The target is TusD, a subunit of a bacterial sulfurtransferase complex.

Target sequence: MRLTILVQCPPQAYSDSLNALNFSAAALKRGHSIDKVFFYGDGVYTAGAQTAAAQDDKSVSELWQNFIEENSIDALVCISSATQRGIIDDERFSRTNTNNMTCLPCYRIAGLGELIDAYQQGHRLIQFH

Starting binder sequence: AFYLLDEILADMKDEVKILKEGKDEKQLDKLERRIERLLKNQERELEKVKKSDSKDKGKEVREIRRLLRLIRAALKMIRRLKREIRRERRN

In silico complex, binder last:
């Protein structure tokens, strides 16, 4: 089964975000494929470099980063949600703007058209709030 | 299970505004083509449901027709903003 995972909960909503991560990991173990994980709304904070800075315990942002990198997940950040929250792609703006937060390199900024494509390709869209 | 498409289409208005402000005609073109494909697929689905013997036929027709109104509104907005970008570039 081909899945697209939509994450709208922020990393500060630890239990909800961890549920999404655990579901995604379990889906891979059961032989499903994850086409993409799409971070939307407050979920875009998961991809922020400053969100991953907590040093004394593993944040859910660090767990997401490890999961994405270890499994080569196509991890997307919604352009409208990111723009509204001051999260930008460092490669595009790092030299021309003063940035409050940059997107970790394992993520890419993309539009809601990616979700439309996933729907039309028959992917199962699974939403976490 | 509610269609996630309603939520995506409603939130797309904010994305289209951001793309227009940045004058990103290429991304608007990509989005337009995606929405046009969605329109065709839903029109085809409506015709299938109308011809079916489904117990929930009337409910399914109403749901698809509501989605079609949202899709057409989104497409009209994208096309209008693309024309505005082109007009602004010619000045």
């Amino acid at each position: 089964m081909r899945l697209t995972i939509l994450v709208q909960c922020p990393p500060q909503a630890y239990s909800d975000s961890l549920n999404a991560l655990n579901f995604s990991a379990a889906a891979l173990k059961r032989g499903h494929s994850i086409d993409k994980v799409f971070f939307y709304g407050d979920g875009v904070y998961t991809a922020g470099a400053q969100t991953a800075a907590a040093q004394d315990d593993k944040s859910v942002s660090e767990l997401w980063q490890n999961f994405i990198e270890e499994n080569s997940i196509d991890a997307l950040v919604c352009i409208s949600s990111a723009t509204q929250r001051g999260i930008i792609d460092d490669e595009r703006f790092s030299r021309t703007n003063t940035n409050n937060m940059t997107c970790l390199p394992c993520y890419r900024i993309a539009g809601l058209g990616e979700l439309i494509d996933a729907y039309q390709q028959g992917h199962r869209l699974i939403q976490f709030h | 299970a509610f269609y996630l498409l309603d939520e995506i289409l409603a939130d797309m208005k904010d994305e289209v505004k951001i793309l227009k402000e940045g004058k990103d005609e290429k991304q608007l073109d990509k989005l337009e083509r995606r929405i046009e494909r969605l329109l065709k697929n839903q029109e085809r689905e409506l015709e299938k449901v109308k011809k079916s013997d489904s117990k929930d036929k009337g409910k399914e027709v109403r749901e698809i027709r509501r989605l079609l109104r949202l899709i057409r509104a989104a497409l009209k907005m994208i096309r209008r903003l693309k024309r505005e970008i082109r007009r602004e570039r010619r000045n």

Every structure and every effect on binding described here is computed, not measured.

The first candidate carries G22L, in the binder's first helix, where Gly22 makes no lasting contact with the target. Computed binding goes up. Leu22 rests against the target's Arg92 and Phe93, and this added nonpolar contact probably outweighs the loss of a hydrogen bond from binder Glu7 to target Gln8. The candidate becomes the working design.

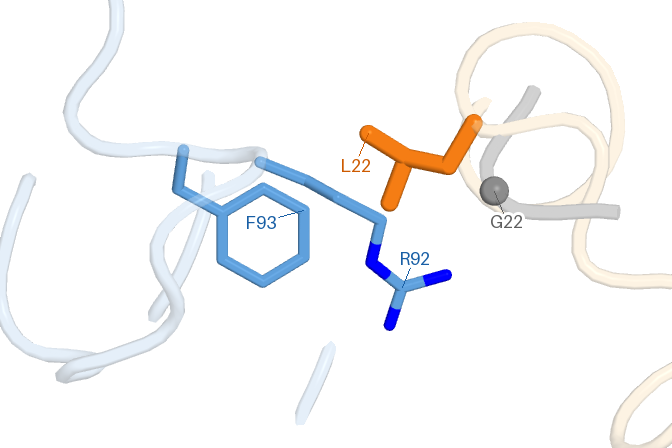
G22L is shown near target Arg92 and Phe93, with the old residue in gray, the new one in orange and target residues in blue. Only one of the repeated predictions is pictured each time, with dashes for its possible hydrogen bonds; only those that persist from model to model count as bonds in the text.

Next comes E15M. Binder Glu15, also in the first helix, lies against the target's Ile79, Gly111 and Leu112 and hydrogen-bonds to the Leu112 backbone. The candidate falls far behind in the prediction, with no reliable bound structure, and is discarded. Methionine has similar reach but lacks the carboxylate oxygens, which suggests that the backbone bond is an important anchor.

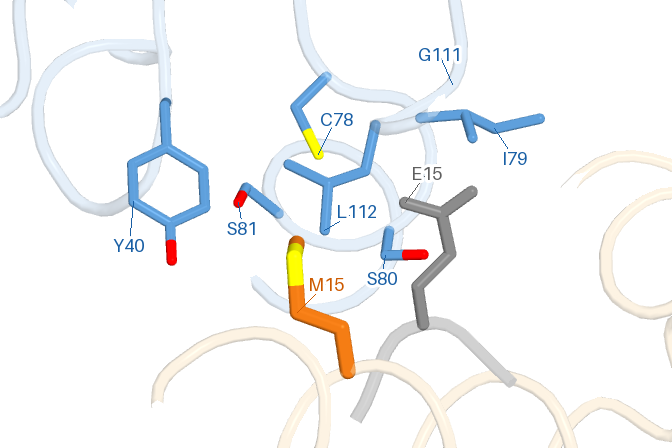
E15M is shown with target Tyr40, Ile79, Ser80, Gly111 and Leu112 among its surroundings.

L4H/L22V replaces two binder leucines: Leu4, which touches target Leu125, and Leu22, which touches Arg92 and Phe93. Computed binding stays about level. His4 finds no stable partner and Val22 keeps only Phe93, but the binder's first three residues gain contacts with target Gln127, Arg124 and Leu6, perhaps in compensation. Neither change is kept.

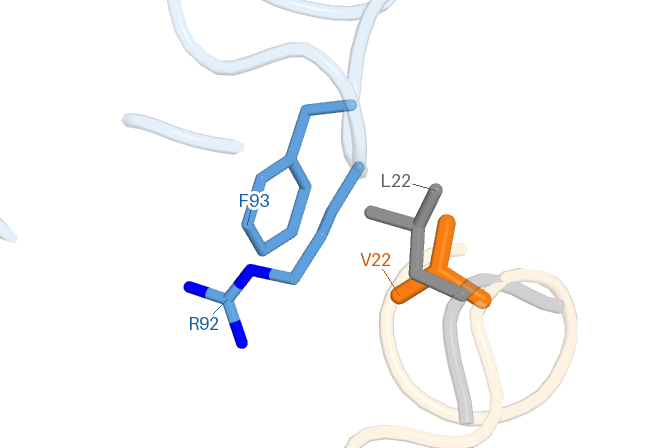
L22V is shown beside target Arg92 and Phe93.

D14E/R37K preserves both charges. Binder Asp14 only grazes target Gln84, while Arg37, in the second helix, forms a salt bridge with target Asp117. The modelled interaction is essentially unchanged. The longer Glu14 hydrogen-bonds to Gln84, whereas Lys37 loses the bridge and just brushes target Gln120. Gain and loss may cancel, and the working design stands.

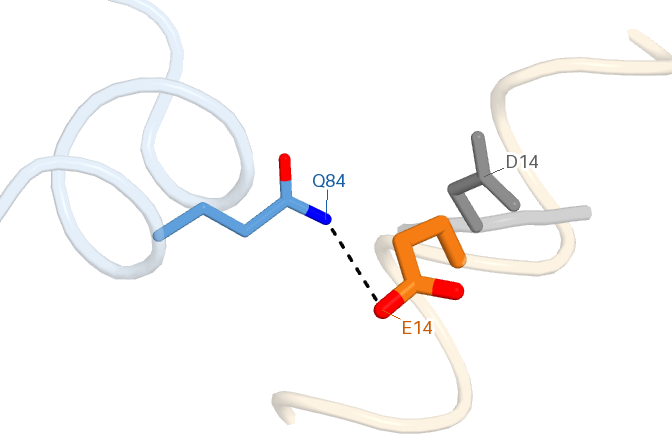
D14E is shown beside target Gln84.

D11K/E15Q alters binder Asp11, which lies against target Tyr40 and hydrogen-bonds to it, and Glu15, which bonds to the target's Leu112 backbone. This is a poorer predicted binder and is rejected. Lys11 still touches Tyr40 but without the hydrogen bond; Gln15 retains its backbone bond but no longer packs against Leu112. Either loss, or the removal of two negative charges, could be responsible.

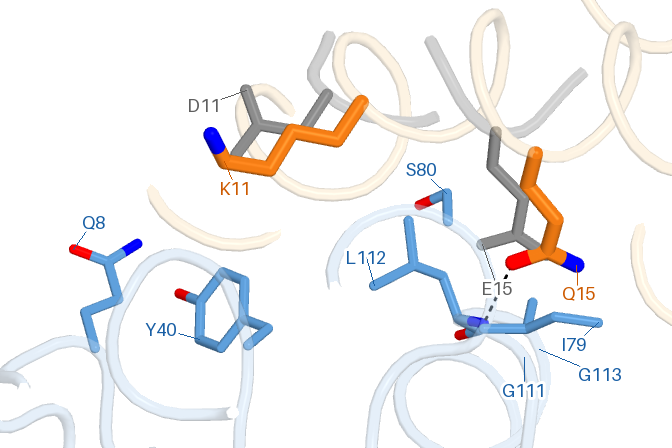
E15Q and D11K are shown with target residues including Gln8, Tyr40, Ile79 and Leu112.

In I35F/Q42V, both changes lie in the binder's second helix, where Ile35 and Gln42 make marginal contact with target Ile116 and Tyr119, respectively. Computed binding goes down, so the pair is dropped. Phe35 settles on Ile116, Val42 remains marginal, and binder Asp14 gains a hydrogen bond to target Gln84. However, binder Met12 loses Ile116 and Arg37 loses its salt bridge, so the ring may be displacing useful contacts.

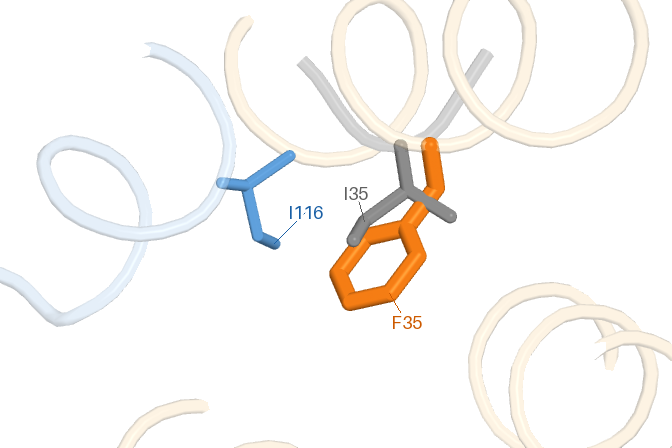
I35F is shown beside target Ile116.

F2T/L38F pairs binder Phe2, which has no regular target contact, with Leu38, which lies across the target's Ile116, Tyr119 and Gln120. The modelled interaction gets stronger, and both changes enter the working design. Thr2 stays clear of the target, while Phe38 meets the same three residues as the leucine. A broad ring may cover this largely nonpolar patch better, although the two changes are not tested apart. The gain comes despite the loss of a backbone hydrogen bond to Gln120, the Arg37 salt bridge and Glu15's packing against Leu112.

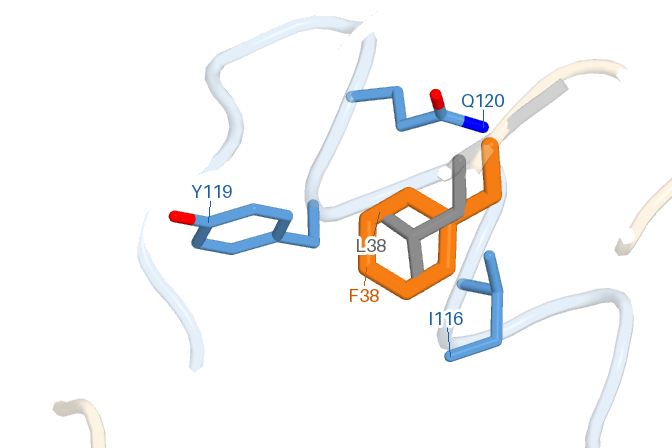
L38F is shown with target Ile116, Tyr119 and Gln120.

I18E/L31M changes binder Ile18, which rests on target Ser80 and Thr83, and Leu31, which skims target Gly113. The candidate is inferior by the score and is set aside. Glu18 keeps both neighbors, Met31 has no persistent contact, and binder Ile8 loses target Ile116, although Leu4 and Glu15 gain some packing. One plausible cost is partly burying a charge at position 18 without a hydrogen-bond partner.

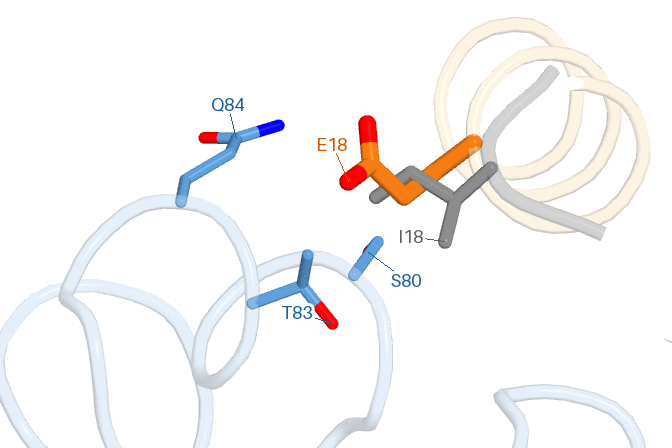
I18E is shown with target Ser80, Thr83 and Gln84.

E15K/R34M reverses the charge of binder Glu15, bonded to the target's Leu112 backbone, and removes that of Arg34, which touches target Gly113 and forms salt bridges with Glu114 and Asp117. Computed binding drops sharply, no dependable pose emerges, and the candidate is discarded. Lysine cannot accept a hydrogen bond as glutamate does, which fits the result of E15M, but the change at position 34 may also contribute.

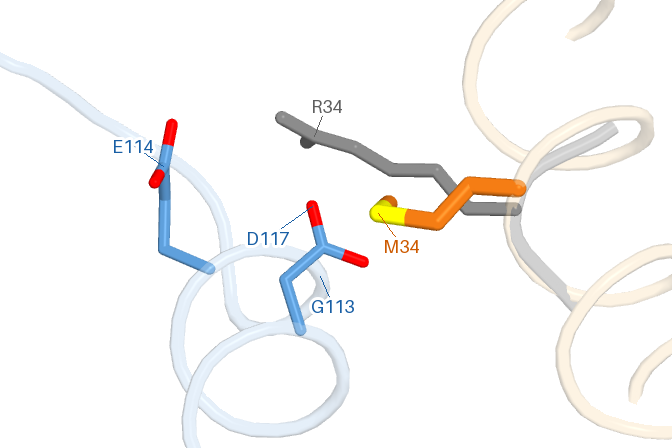
R34M, laid onto the earlier design's pose, is shown with target Gly113, Glu114 and Asp117.

N41G removes a second-helix side chain that hydrogen-bonds to target Gln120. The candidate comes out about even in the prediction and is not adopted. Gly41 hardly reaches Gln120, while binder Ile35 gains contact with target Ile116. The asparagine's bond appears to be dispensable.

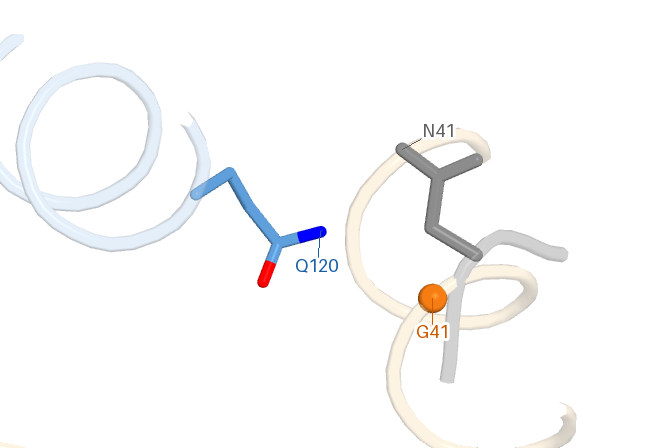
N41G is shown beside target Gln120.

L31Q/R34F revisits binder Leu31, at the fringe of target Gly113, and Arg34, with its salt bridges to target Glu114 and Asp117. The result is a better predicted binder and the new working design. Gln31 lies against target Gly111 and hydrogen-bonds to the Gly113 backbone, while Phe34 covers Gly113, Glu114 and Asp117. Binder Glu15 and Ile18 also widen their contacts. Glycines leave the target's backbone accessible, which may suit both an amide and a flat ring, though the credit cannot be divided between them.

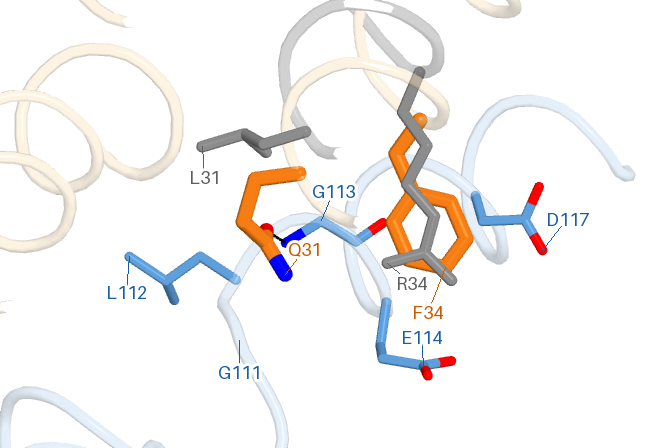
R34F and L31Q are shown with target Gly111, Leu112, Gly113, Glu114 and Asp117.

L19D/F38Q changes binder Leu19, which touches target Ile79, and Phe38, which covers target Ile116, Tyr119 and Gln120. The modelled interaction gets much weaker, leaving no trustworthy complex, and the pair is rejected. Both changes put polar groups against hydrophobic side chains, probably costing packing and hydration at two separate sites.

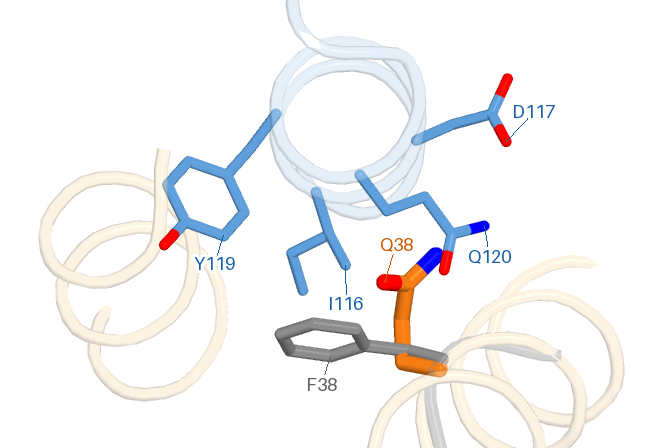
F38Q, laid onto the earlier design's pose, is shown with target Ile116, Asp117, Tyr119 and Gln120.

L5M changes a first-helix leucine that leans on target Tyr119. Computed binding scarcely moves. Met5 makes the same contact, suggesting that either nonpolar side chain serves, and the working design keeps leucine.

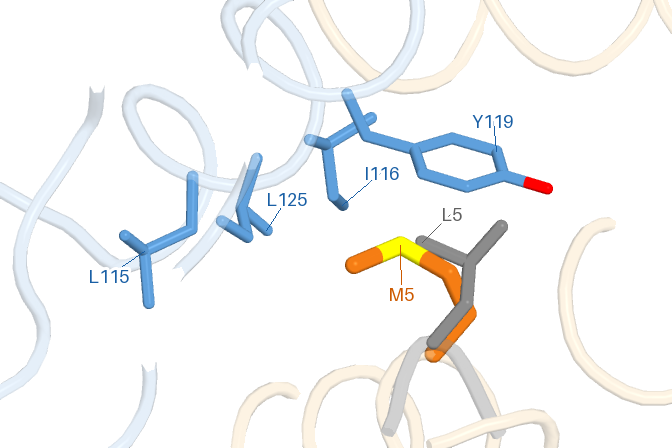
L5M is shown with target Leu115, Ile116, Tyr119 and Leu125.

Q31R replaces the binder glutamine that touches target Gly111 and bonds to the Gly113 backbone. The candidate is far inferior by the score, yields no convincing pose and is dropped. Arginine is longer, positively charged and unable to accept a hydrogen bond with its side chain, so it probably fits poorly this close to the target's backbone.

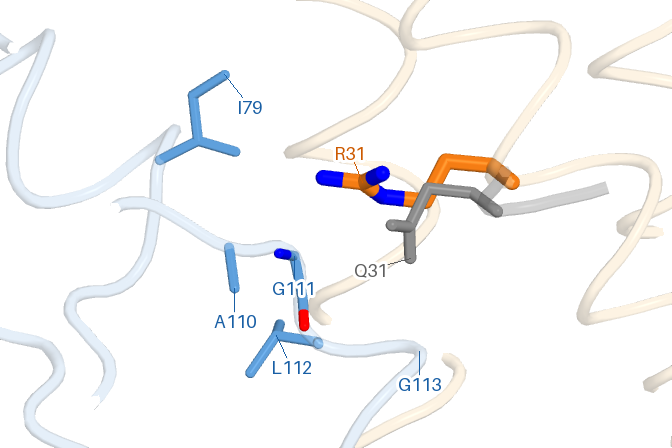
Q31R is shown with target Ile79, Ala110, Gly111, Leu112 and Gly113.

Q27M/N41G combines a change at binder Gln27, which grazes target Gly111, with removal of the Asn41 side chain and its bond to target Gln120. The candidate comes out ahead in the prediction and becomes the working design. Met27 rests on target Ala110, and Gly41 makes little contact. Binder Gln42 now hydrogen-bonds to Gln120, and Ile35 meets Ile116. Because N41G alone made little difference, the methionine's nonpolar contact is the likelier cause, although that test used an earlier working design.

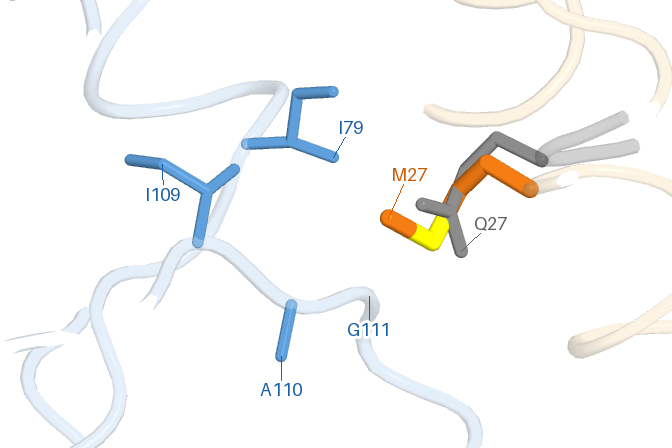
Q27M is shown with target Ile79, Ile109, Ala110 and Gly111.

L4Y/Q31Y places tyrosines at binder Leu4, which touches target Leu125, and Gln31, which bonds to the target's Gly113 backbone. This is a much poorer predicted binder and is not kept. Tyr4 has no stable contact. Tyr31 touches target Gly111, Leu112 and Gly113 and bonds to the Leu112 backbone instead, while binder Glu15 gains a bond to the Ser80 backbone and Ile18 loses Thr83. These contacts do not readily explain so large a fall, though a bulky ring at position 31 may disturb the fit.

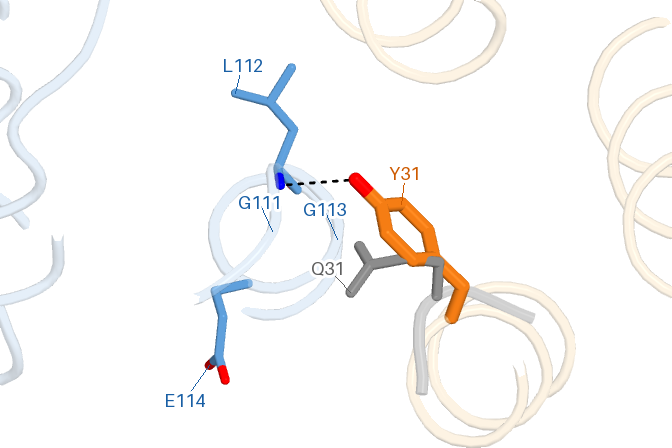
Q31Y is shown with target Gly111, Leu112, Gly113 and Glu114.

L5M/D14V changes binder Leu5, against target Tyr119, and Asp14, which now has no consistent contact. The modelled interaction is about as strong as before. Met5 reaches target Ile116 as well as Tyr119, Val14 brushes Gln84, and binder Leu22 gains a backbone hydrogen bond with Arg92. Binder Met12 and Met27 lose Ile116 and Ala110, respectively, perhaps offsetting those gains. The working design stays as it is.

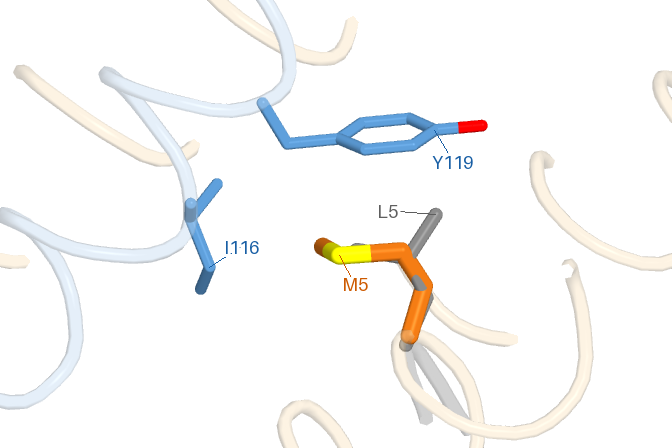
L5M is shown with target Ile116 and Tyr119.

The best design overall carries F2T/G22L/Q27M/L31Q/R34F/L38F/N41G. It is a far better predicted binder than the start, and its interface is modelled with confidence.

Final binder sequence: ATYLLDEILADMKDEVKILKELKDEKMLDKQERFIERFLKGQERELEKVKKSDSKDKGKEVREIRRLLRLIRAALKMIRRLKREIRRERRN

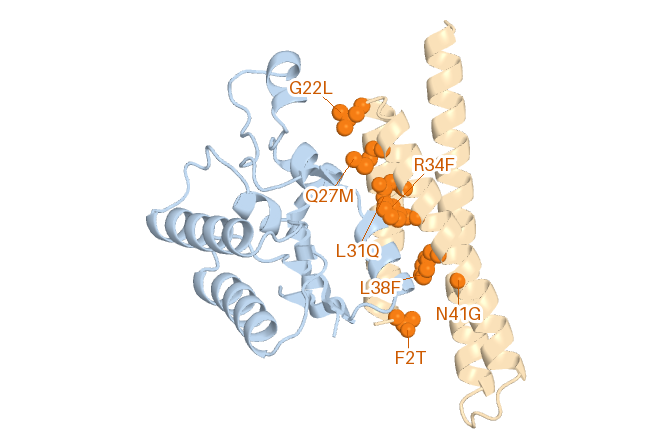
The whole final complex is shown with the target in pale blue, the binder in pale orange and the side chains that differ from the start as orange spheres.

Against TusD, the predictions favor precise polar contacts with the target's backbone from Gly111 to Gly113, surrounded by nonpolar packing. Glutamate is preferred at binder position 15, bonding to Leu112, and glutamine at 31, bonding to Gly113. Binder Asp11 adds a hydrogen bond to target Tyr40.

Along the target helix from Leu112 to Gln120, the favored binder has phenylalanines at 34 and 38, supported by Leu5, Ile8, Met12 and Ile35. Nonpolar side chains at binder positions 18, 19 and 27 cover the target's Ile79, Ser80, Thr83 and Ala110. Leucine at 22 helps when introduced, although in the final model it is binder Asp24 that engages target Arg92, through a salt bridge. Binder positions 5, 14 and 41 tolerate the replacements tried, and the salt bridges from position 34 are not required.

The clearest changes to avoid are methionine at 15 and arginine at 31, each very costly in the prediction on its own. Paired changes also argue, less directly, against lysine at 11 or 15, glutamine at 15, aromatic rings at 31 or 35, acidic side chains at 18 or 19, and a polar replacement for Phe38.